# Reading an antibody interface with the protease Prp, swap by swap

The target was the ribosomal processing cysteine protease Prp from Tissierellia: MTDIYIFKKKDLYYGFEMDGHADFSKENDILCASLSILSMNTPNSIEKICSIDSKDLNLEVRDGYLKMMIDIEKFDETKIRDIQTIIKTFEVGIISLKEVYNKYIEIYYKEV

The starting binder was an antibody Fv: VH: EVQLVQSGGDLVQPGGSLRLSCAVSGFTISSYVMTWVRQAPGRGLEWVSLIKRSGGTNYADSVKGRFTISRDNSKNTLYLQMNSLRVEDTAVYYCARSETPEPFDRSFAYWGQGTLVTVSS VL: DIQMTQSPSALSASVGDRVTITCQASQDIFFELNWYQQKPGKAPKLLIYDADKLHTGVPSRFSGGGSGTDFTFTISSLQPEDIATYYCHQYFSRVLTFGQGTKVELK

The two are predicted to dock like this:
């Protein structure tokens, strides 16, 4: 079971937490790889495309675990918009995976 | 009324095994985050493990690979299987429940009475 | 792991005193911190959650504050029943950690 928490306040996205995706280290390589690229590409894209300092991503990376949390309100409107688009793109990808792997993925929304 | 009643504490030798139980009443165990927290004599609190509503589990590095948290929903009971026990695992072990049923809740408001585990040769 | 450092490790105060305990996280944990009270031989009791929110039934003399890495816990007017050890606890990380505790004693 992979638990995914999407961090929101009103309609603003602050980040996400993904836990348990390494638990599929056996023959579920497609799911594991899909979760890994969707999750890791999000902070990488924010850092490289939005020019956000890596320290501002507040990343925690462990085996089978990734958390990113950004204090959105410290950035200008252009950066906020771009960060929102990238996190929403992650959300779209995870929802699409859940449609195929519904027994292995749970998605929760946490107000921050 | 929410109650968490613990059992299974004992004196064991290093390398031994022990299973702790936490029988709950007043709520459905699978609807909350459940945790184990321990306290060595005269020492502070140390988080051990938790089980999420989804059944996913998390462990402190000091116990990973040796301890297993589990639940039996039909018995409304939380377990901690402790293997390869070490002297430093000597502690009072508490089970606890999250305040709310929110999947992300890590505020533990309801606690068992504690049970002593002593690991000594 | 996120290290939680409490200051002081122990303090003595008189009934009616304002008591302040600090907790410092080794990294930004935003607001994801709780405060617990523990009396000898008893299980911990949740007092403050999400850094500054008072748990139901907890007296208003208890309060919490701070965010990021620096957090405070305050008893506005110490009562005899507040003699206990107090712990901060972060849940930002997958690996939950407590501070080492602060023992509050009567002077």
């Amino acid at each position: 079971m992979t638990d995914i928490y999407i961090f929101k306040k009103k309609d603003l996205y602050y980040g996400f937490e993904m836990d348990g995706h390494a638990d599929f280290s056996k023959e579920n390589d497609i799911l594991c790889a899909s979760l890994s690229i969707l999750s890791m590409n999000t902070p990488n894209s924010i850092e490289k495309i939005c020019s956000i300092d890596s320290k501002d991503l507040n990343l925690e990376v462990r085996d089978g675990y990734l958390k990113m949390m950004i204090d959105i309100e410290k950035f200008d409107e252009t950066k906020i918009r771009d960060i929102q688009t990238i996190i929403k793109t992650f959300e779209v990808g995870i929802i699409s995976l859940k449609e195929v792997y519904n027994k292995y993925i749970e998605i929760y929304y946490k107000e921050v | 009324e929410v109650q968490l009643v613990q059992s299974g504490g004992d004196l064991v030798q290093p390398g031994g095994s022990l299973r702790l139980s936490c029988a709950v009443s007043g709520f459905t165990i699978s609807s909350y985050v459940m945790t184990w927290v321990r306290q060595a004599p005269g020492r502070g609190l140390e988080w051990v493990s938790l089980i999420k509503r989804s059944g996913g589990t998390n462990y402190a590095d000091s116990v990973k690979g040796r301890f297993t948290i589990s639940r039996d929903n039909s018995k409304n009971t939380l377990y901690l299987q402790m293997n390869s026990l070490r002297v430093e695992d000597t502690a009072v072990y508490y089970c606890a429940r999250s305040e709310t049923p929110e999947p992300f809740d890590r505020s533990f408001a309801y606690w068992g009475q504690g049970t002593l585990v002593t690991v000594s040769s | 792991d996120i290290q939680m450092t409490q200051s002081p490790s122990a303090l003595s105060a008189s009934v009616g005193d304002r008591v302040t305990i600090t907790c410092q996280a080794s990294q930004d944990i935003f607001f994801e911190l709780n405060w617990y009270q523990q009396k000898p031989g008893k299980a911990p009791k949740l007092l403050i959650y999400d850094a500054d929110k008072l748990h139901t039934g907890v007296p208003s003399r208890f309060s919490g504050g701070g965010s990021g890495t620096d957090f405070t816990f305050t008893i506005s007017s110490l009562q005899p029943e507040d003699i206990a050890t107090y712990y901060c606890h972060q849940y930002f990380s997958r690996v939950l950690t407590f501070g080492q505790g602060t023992k509050v004693e009567l002077k």

Binder residues carry H: for the heavy chain or L: for the light chain, and target residues have no prefix. Numbering runs sequentially along each chain, without an antibody numbering scheme. Every structure and outcome here was computed, not measured.

The site lay mostly on strands of the target and mixed charged side chains with aromatic and other hydrophobic ones. The heavy chain met Asp3, Tyr5, Asp19, Tyr108 and Lys110. The light chain shared Asp19 and Lys110, and also reached Glu60, Arg62, Tyr65, Lys67, Met69 and nearby loops. Each trial modified the current lead, meaning the best design up to that point, and was compared with it.

## Trial 1: H:Ser54→Ile

When H:Ser54→Ile was introduced into CDR-H2, predicted binding weakened sharply. The serine had hydrogen-bonded to Asp3, whereas the variant could not be placed reliably on the target. Isoleucine has no hydroxyl to offer, and its branched hydrocarbon was probably a poor neighbor for a carboxylate. The starting design remained the lead.

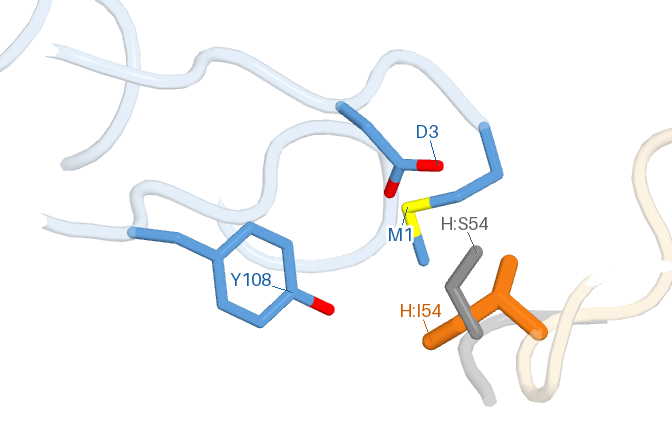
H:Ser54→Ile near Met1, Asp3 and Tyr108, with the old side chain in gray, the new one in orange and target residues in blue. In every panel, a dashed line is a polar contact in that particular model; the text counts only contacts that most of the models share.

## Trial 2: L:Val95→Thr

The L:Val95→Thr variant, altered in CDR-L3, was predicted to bind less tightly than the current lead. Valine had rested against Arg62. The similarly shaped threonine hydrogen-bonded to it instead, and H:Asp61 gained a salt bridge to the same arginine. Polar groups must shed water to pair up, so these bonds may not have repaid the lost nonpolar contact. Valine stayed.

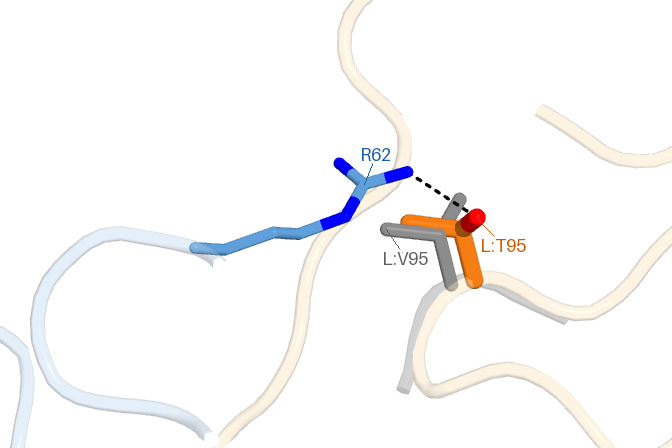
L:Val95→Thr beside Arg62.

## Trial 3: H:Asn58→Glu

Grafting H:Asn58→Glu onto CDR-H2 loosened the modelled grip. Asparagine had hydrogen-bonded to Asp19, but glutamate formed a salt bridge with Arg62 in a shifted pose.

CDR-H3 picked up contacts with Asp3 and Tyr5, while H:Lys52 and H:Ser54 let go of Asp3 and H:Phe104 left Lys110. Placing an acid near the acidic Asp19 may have driven this costly rearrangement. The swap was dropped.

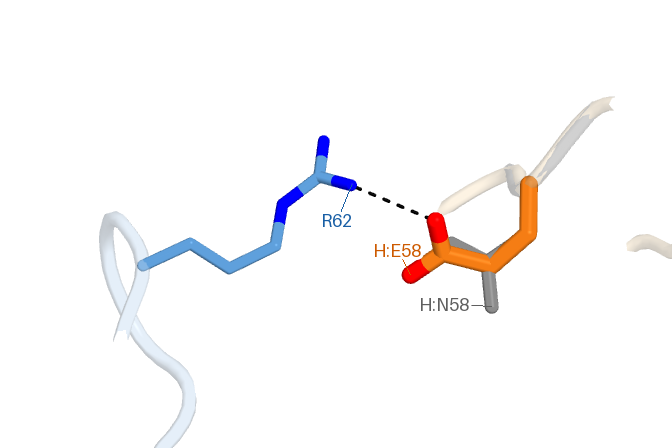
H:Asn58→Glu near Arg62, with the old binder superimposed on the new pose.

## Trial 4: H:Ser98→Ala

Following H:Ser98→Ala in CDR-H3, predicted binding was essentially unaltered. Neither residue touched the target consistently, which suggested that this hydroxyl mattered little to the interface. The lead kept its serine.

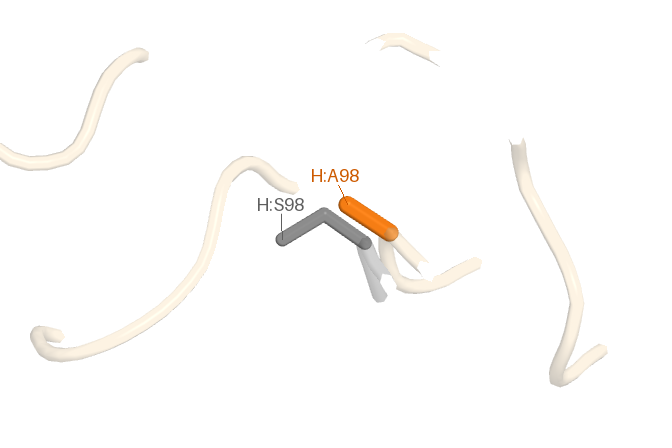
H:Ser98→Ala, with no target residue near enough to be drawn.

## Trial 5: L:Glu32→Ile

Adding L:Glu32→Ile to CDR-L1 was expected to make binding far weaker. Glutamate had formed salt bridges with Lys67 and Lys110, and the variant yielded no trustworthy model of the complex. Isoleucine may have left those lysines without a polar partner, or its branching near the backbone may have fitted badly. The lead was unchanged.

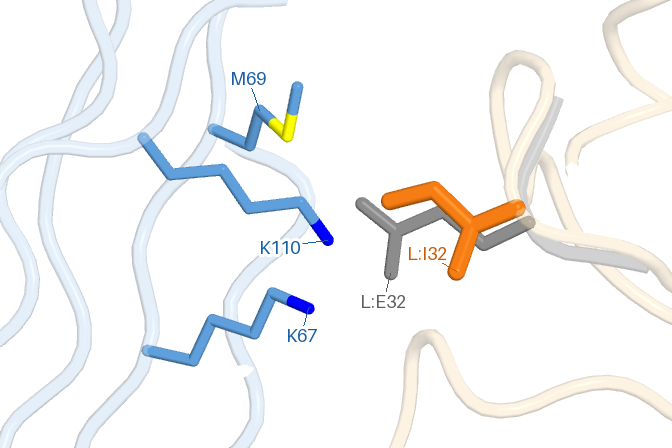
L:Glu32→Ile near Lys67, Met69 and Lys110.

## Trial 6: L:Phe31→Gly and L:His55→Gln

When L:Phe31→Gly in CDR-L1 and L:His55→Gln in CDR-L2 were introduced together, predicted binding improved. The phenylalanine had leaned on Val112, the target's terminal residue. Glycine made no lasting contact, and neither did either residue at L:55.

Losing a contact does not explain a gain. Glycine might have relieved strain in its loop, but neither swap was tested alone, so neither could take the credit. Both entered the new lead.

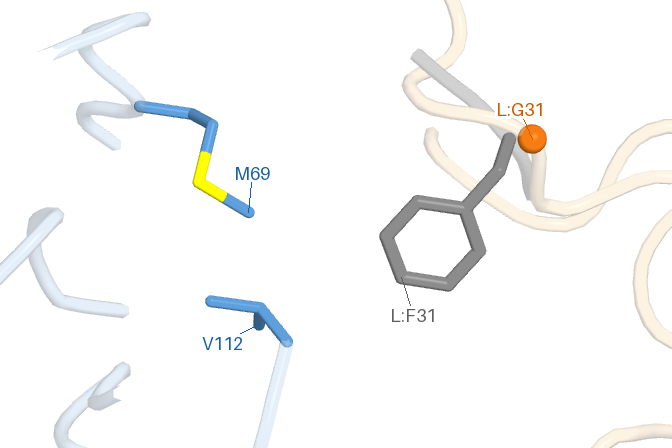
L:Phe31→Gly near Met69 and Val112.

## Trial 7: L:Arg94→Lys

The L:Arg94→Lys variant, changed in CDR-L3, was predicted to bind about as tightly as the current lead. Like arginine, lysine formed a salt bridge with Asp19, made a backbone hydrogen bond to Glu60 and lay along Arg62 and Tyr65. A long side chain with a positive tip seemed sufficient here. Arginine was retained.

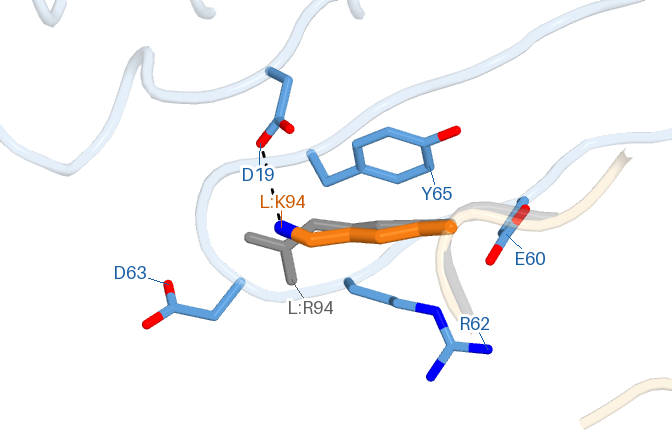
L:Arg94→Lys among Asp19, Glu60, Arg62, Asp63 and Tyr65.

## Trial 8: L:Ser93→Tyr

Grafting L:Ser93→Tyr onto CDR-L3 greatly loosened the predicted grip. Serine had hydrogen-bonded to Glu60, whereas tyrosine pressed against Glu60 and Tyr65 without that bond.

Although H:Asp61 gained a salt bridge to Arg62, L:Arg94 lost its backbone bond to Glu60 and L:Val95 came away from Arg62. The large ring probably pushed the neighboring residues out of position. Serine stayed.

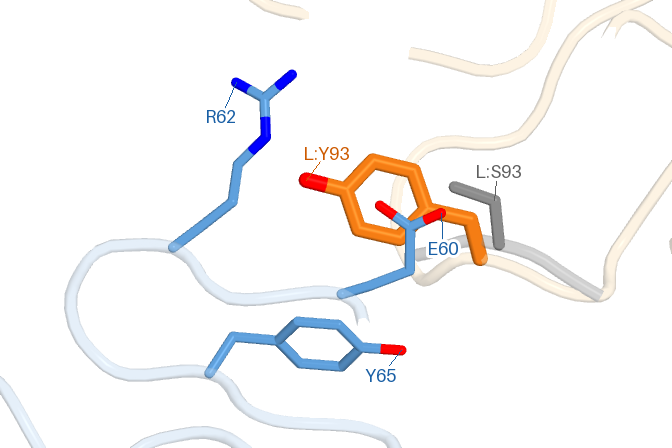
L:Ser93→Tyr beside Glu60, Arg62 and Tyr65.

## Trial 9: L:Phe92→Ile

Following L:Phe92→Ile, also in CDR-L3, predicted binding was greatly reduced. Phenylalanine had covered Lys67 and Met69 while its backbone hydrogen-bonded to Lys67. With isoleucine, the binder's position was too uncertain to read contacts from. Since both residues are hydrophobic, the ring's reach and flat shape were probably what mattered. The swap was discarded.

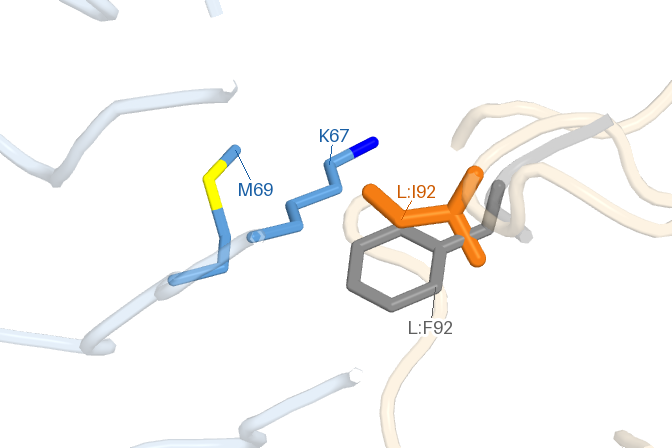
L:Phe92→Ile next to Lys67 and Met69.

## Trial 10: H:Ser54→His and H:Phe104→Gln

Adding H:Ser54→His in CDR-H2 and H:Phe104→Gln in CDR-H3 was expected to make binding weaker. Histidine only grazed Asp3 and Tyr108, giving up serine's hydrogen bond to Asp3. Glutamine still met Tyr5 and Lys110, but without an aromatic face.

Elsewhere, L:Phe30 reached Ile70, and L:Asp28 drew near the similarly charged Asp71. Either swap could have caused the decline, though it echoed the earlier cost of replacing H:Ser54. Neither was kept.

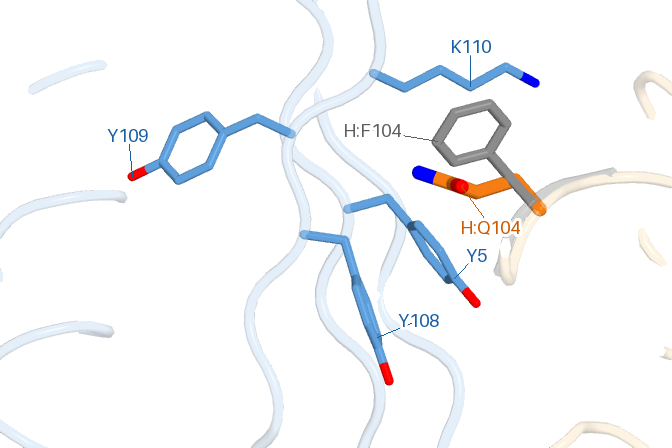
H:Phe104→Gln near Tyr5, Tyr108, Tyr109 and Lys110.

## Trial 11: H:Phe104→Tyr

When H:Phe104→Tyr was introduced into CDR-H3, modelled binding improved. Tyrosine preserved the ring's contacts with Tyr5 and Lys110, extended them to Phe7 and hydrogen-bonded to Lys67. A ring tipped with a hydroxyl appeared well suited to this patch of aromatic and charged residues.

H:Pro103 also gained a backbone hydrogen bond to Tyr5, and L:Phe30 touched Ile70, although L:Glu32 lost its salt bridge with Lys110. This variant became the current lead.

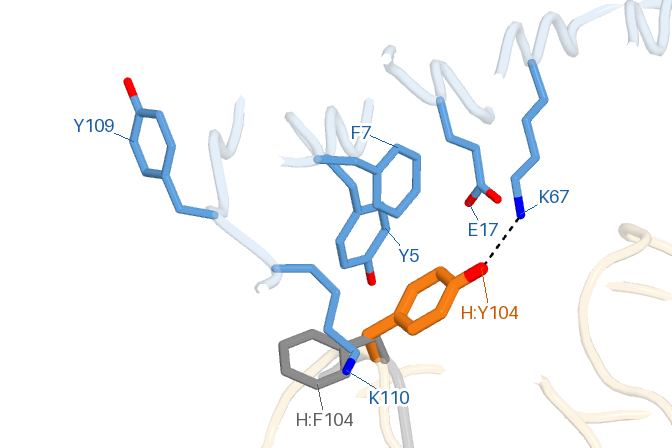
H:Phe104→Tyr among Tyr5, Phe7, Glu17, Lys67 and Lys110.

## Trial 12: H:Tyr104→Ile and L:Glu32→Trp

The variant combining H:Tyr104→Ile in CDR-H3 with L:Glu32→Trp in CDR-L1 was predicted to bind far less tightly than the current lead. Isoleucine still touched Tyr5, Phe7 and Lys110 but could not hydrogen-bond to Lys67. Tryptophan traded glutamate's salt bridge with Lys67 for broad contact with Phe7, Lys67, Met69 and Lys110.

Together they removed polar partners from Lys67 while surrounding it with hydrophobic bulk, a plausible penalty for a charged group. Their separate effects were unknown, and both were dropped.

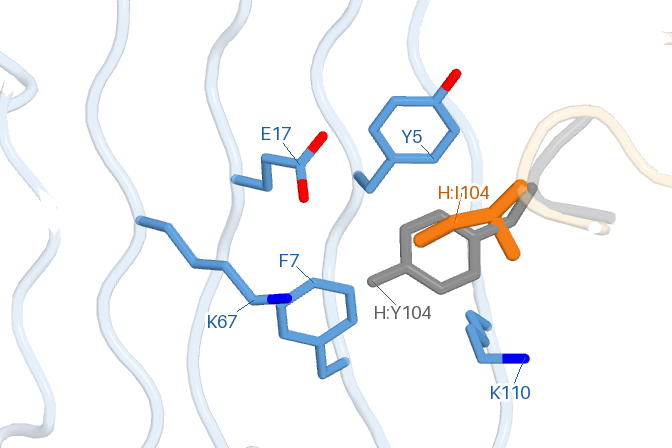
H:Tyr104→Ile near Tyr5, Phe7, Glu17, Lys67 and Lys110.

## Trial 13: H:Pro103→Ser

Grafting H:Pro103→Ser onto CDR-H3 left the predicted grip about the same. Serine kept proline's backbone bond to Tyr5 and its contacts with Tyr5 and Tyr108, and added a side-chain hydrogen bond to Tyr5. That gain may have been offset by the loss of proline's rigidity. Proline remained.

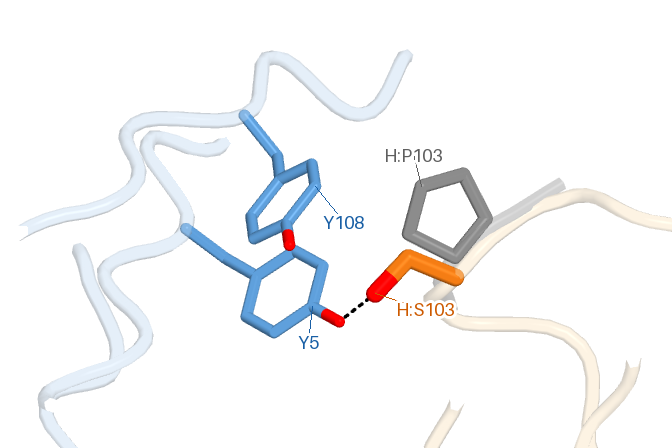
H:Pro103→Ser beside Tyr5 and Tyr108.

## Trial 14: H:Pro103→Leu and L:Arg94→Gly

Following H:Pro103→Leu in CDR-H3 and L:Arg94→Gly in CDR-L3, predicted binding fell steeply. No dependable pose emerged, so the new contacts were unknown.

Glycine could not supply arginine's salt bridge to Asp19 or its contact with Arg62 and Tyr65, all of which lysine had preserved. Leucine might also have crowded Tyr5 and Tyr108, where proline had nestled. The blame could not be divided, and the lead stood.

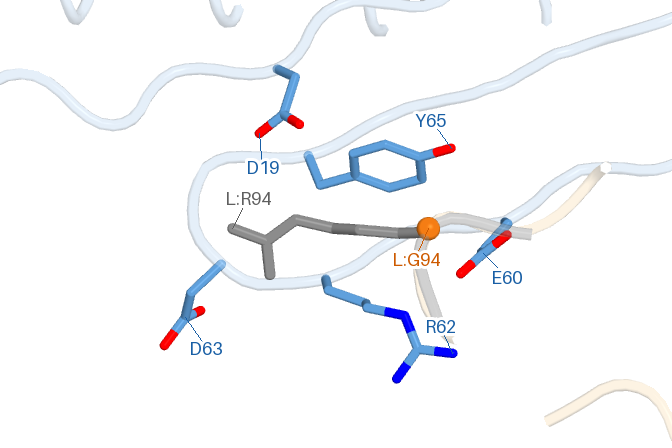
L:Arg94→Gly near Asp19, Glu60, Arg62, Asp63 and Tyr65.

## Trial 15: L:Glu32→Met

Adding L:Glu32→Met to CDR-L1 was expected to make binding tighter. Methionine gave up the salt bridge with Lys67 and settled against Phe7, while H:Tyr104 gained contact and a hydrogen bond with Glu17. These gains apparently outweighed the loss of H:Pro103's backbone bond to Tyr5 and the approach of L:Asp28 to the like-charged Asp71.

Why might methionine help where isoleucine had hurt? It is flexible and unbranched, so it may simply have fitted better. It also arrived with H:Tyr104 already bonded to Lys67, support that the isoleucine and tryptophan variants had lacked. The swap was carried forward.

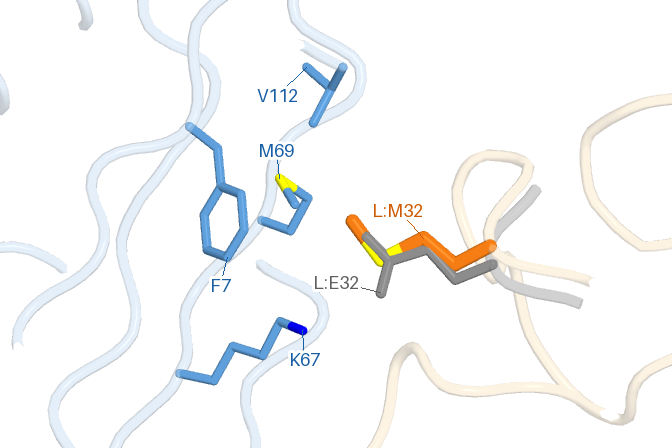
L:Glu32→Met near Phe7, Lys67, Met69 and Val112.

## Trial 16: H:Tyr104→Asp and L:Phe30→Leu

When H:Tyr104→Asp in CDR-H3 and L:Phe30→Leu in CDR-L1 were introduced together, predicted binding weakened greatly. Aspartate still touched Tyr5 and formed a salt bridge with Lys110. However, it lost Phe7 and the hydrogen bonds to Glu17 and Lys67, and put a negative charge near Glu17. Leucine kept contact with Asn58 and Met69 but not with Ile70 or Asp71.

L:Met32 moved from Phe7 to Met69, L:Phe92 reached Asn58, and L:Asp28 withdrew from Asp71, while H:Arg106 came close to the positive Lys67. Lost aromatic surface and charge repulsion probably both contributed, though neither swap was isolated. Neither was adopted.

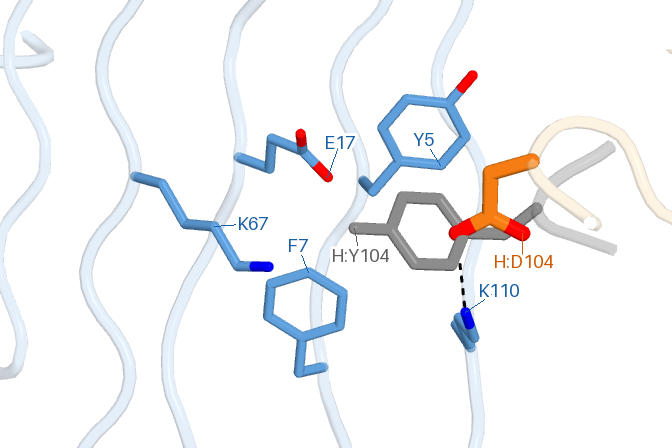
H:Tyr104→Asp among Tyr5, Phe7, Glu17, Lys67 and Lys110.

## The best design

The lead from trial 15 was the best overall, combining H:Phe104→Tyr, L:Phe31→Gly, L:Glu32→Met and L:His55→Gln. It was predicted to bind far better than the starting design, and its interface was modelled with confidence.

Its sequence was: VH: EVQLVQSGGDLVQPGGSLRLSCAVSGFTISSYVMTWVRQAPGRGLEWVSLIKRSGGTNYADSVKGRFTISRDNSKNTLYLQMNSLRVEDTAVYYCARSETPEPYDRSFAYWGQGTLVTVSS VL: DIQMTQSPSALSASVGDRVTITCQASQDIFGMLNWYQQKPGKAPKLLIYDADKLQTGVPSRFSGGGSGTDFTFTISSLQPEDIATYYCHQYFSRVLTFGQGTKVELK

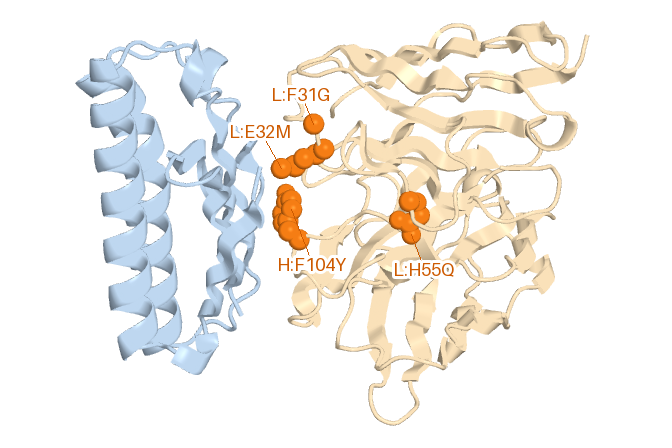
The whole final complex, with the target in pale blue, the binder in pale orange and the side chains that differ from the start as orange spheres.

## What this target wants from a binder

The predictions favored tyrosine at H:104, with its ring against Tyr5, Phe7 and Lys110 and its hydroxyl bonded to Glu17 and Lys67. With that tyrosine present, they preferred a flexible methionine at L:32, touching Phe7. Phenylalanine was favored at L:92, over Lys67 and Met69. Another at L:30 covered Met69 and its neighbors, though it was never tested alone.

The target's acidic residues called for well-placed polar partners: small serines at H:54 for Asp3 and L:93 for Glu60, and a neutral asparagine at H:58 and arginine or lysine at L:94 for Asp19. H:Lys52 bridged Asp3 and Asp19 but was never varied. Valine was preferred to threonine at L:95, H:103 accepted proline or serine, and glycine at L:31 and glutamine at L:55 were supported only as a pair.

The predictions argued against bulk at H:54 and L:93, isoleucine at L:92, acids near Asp19 or Glu17, and leaving Lys67 short of polar partners. New hydrogen bonds or salt bridges did not help when they came at the expense of a good existing fit.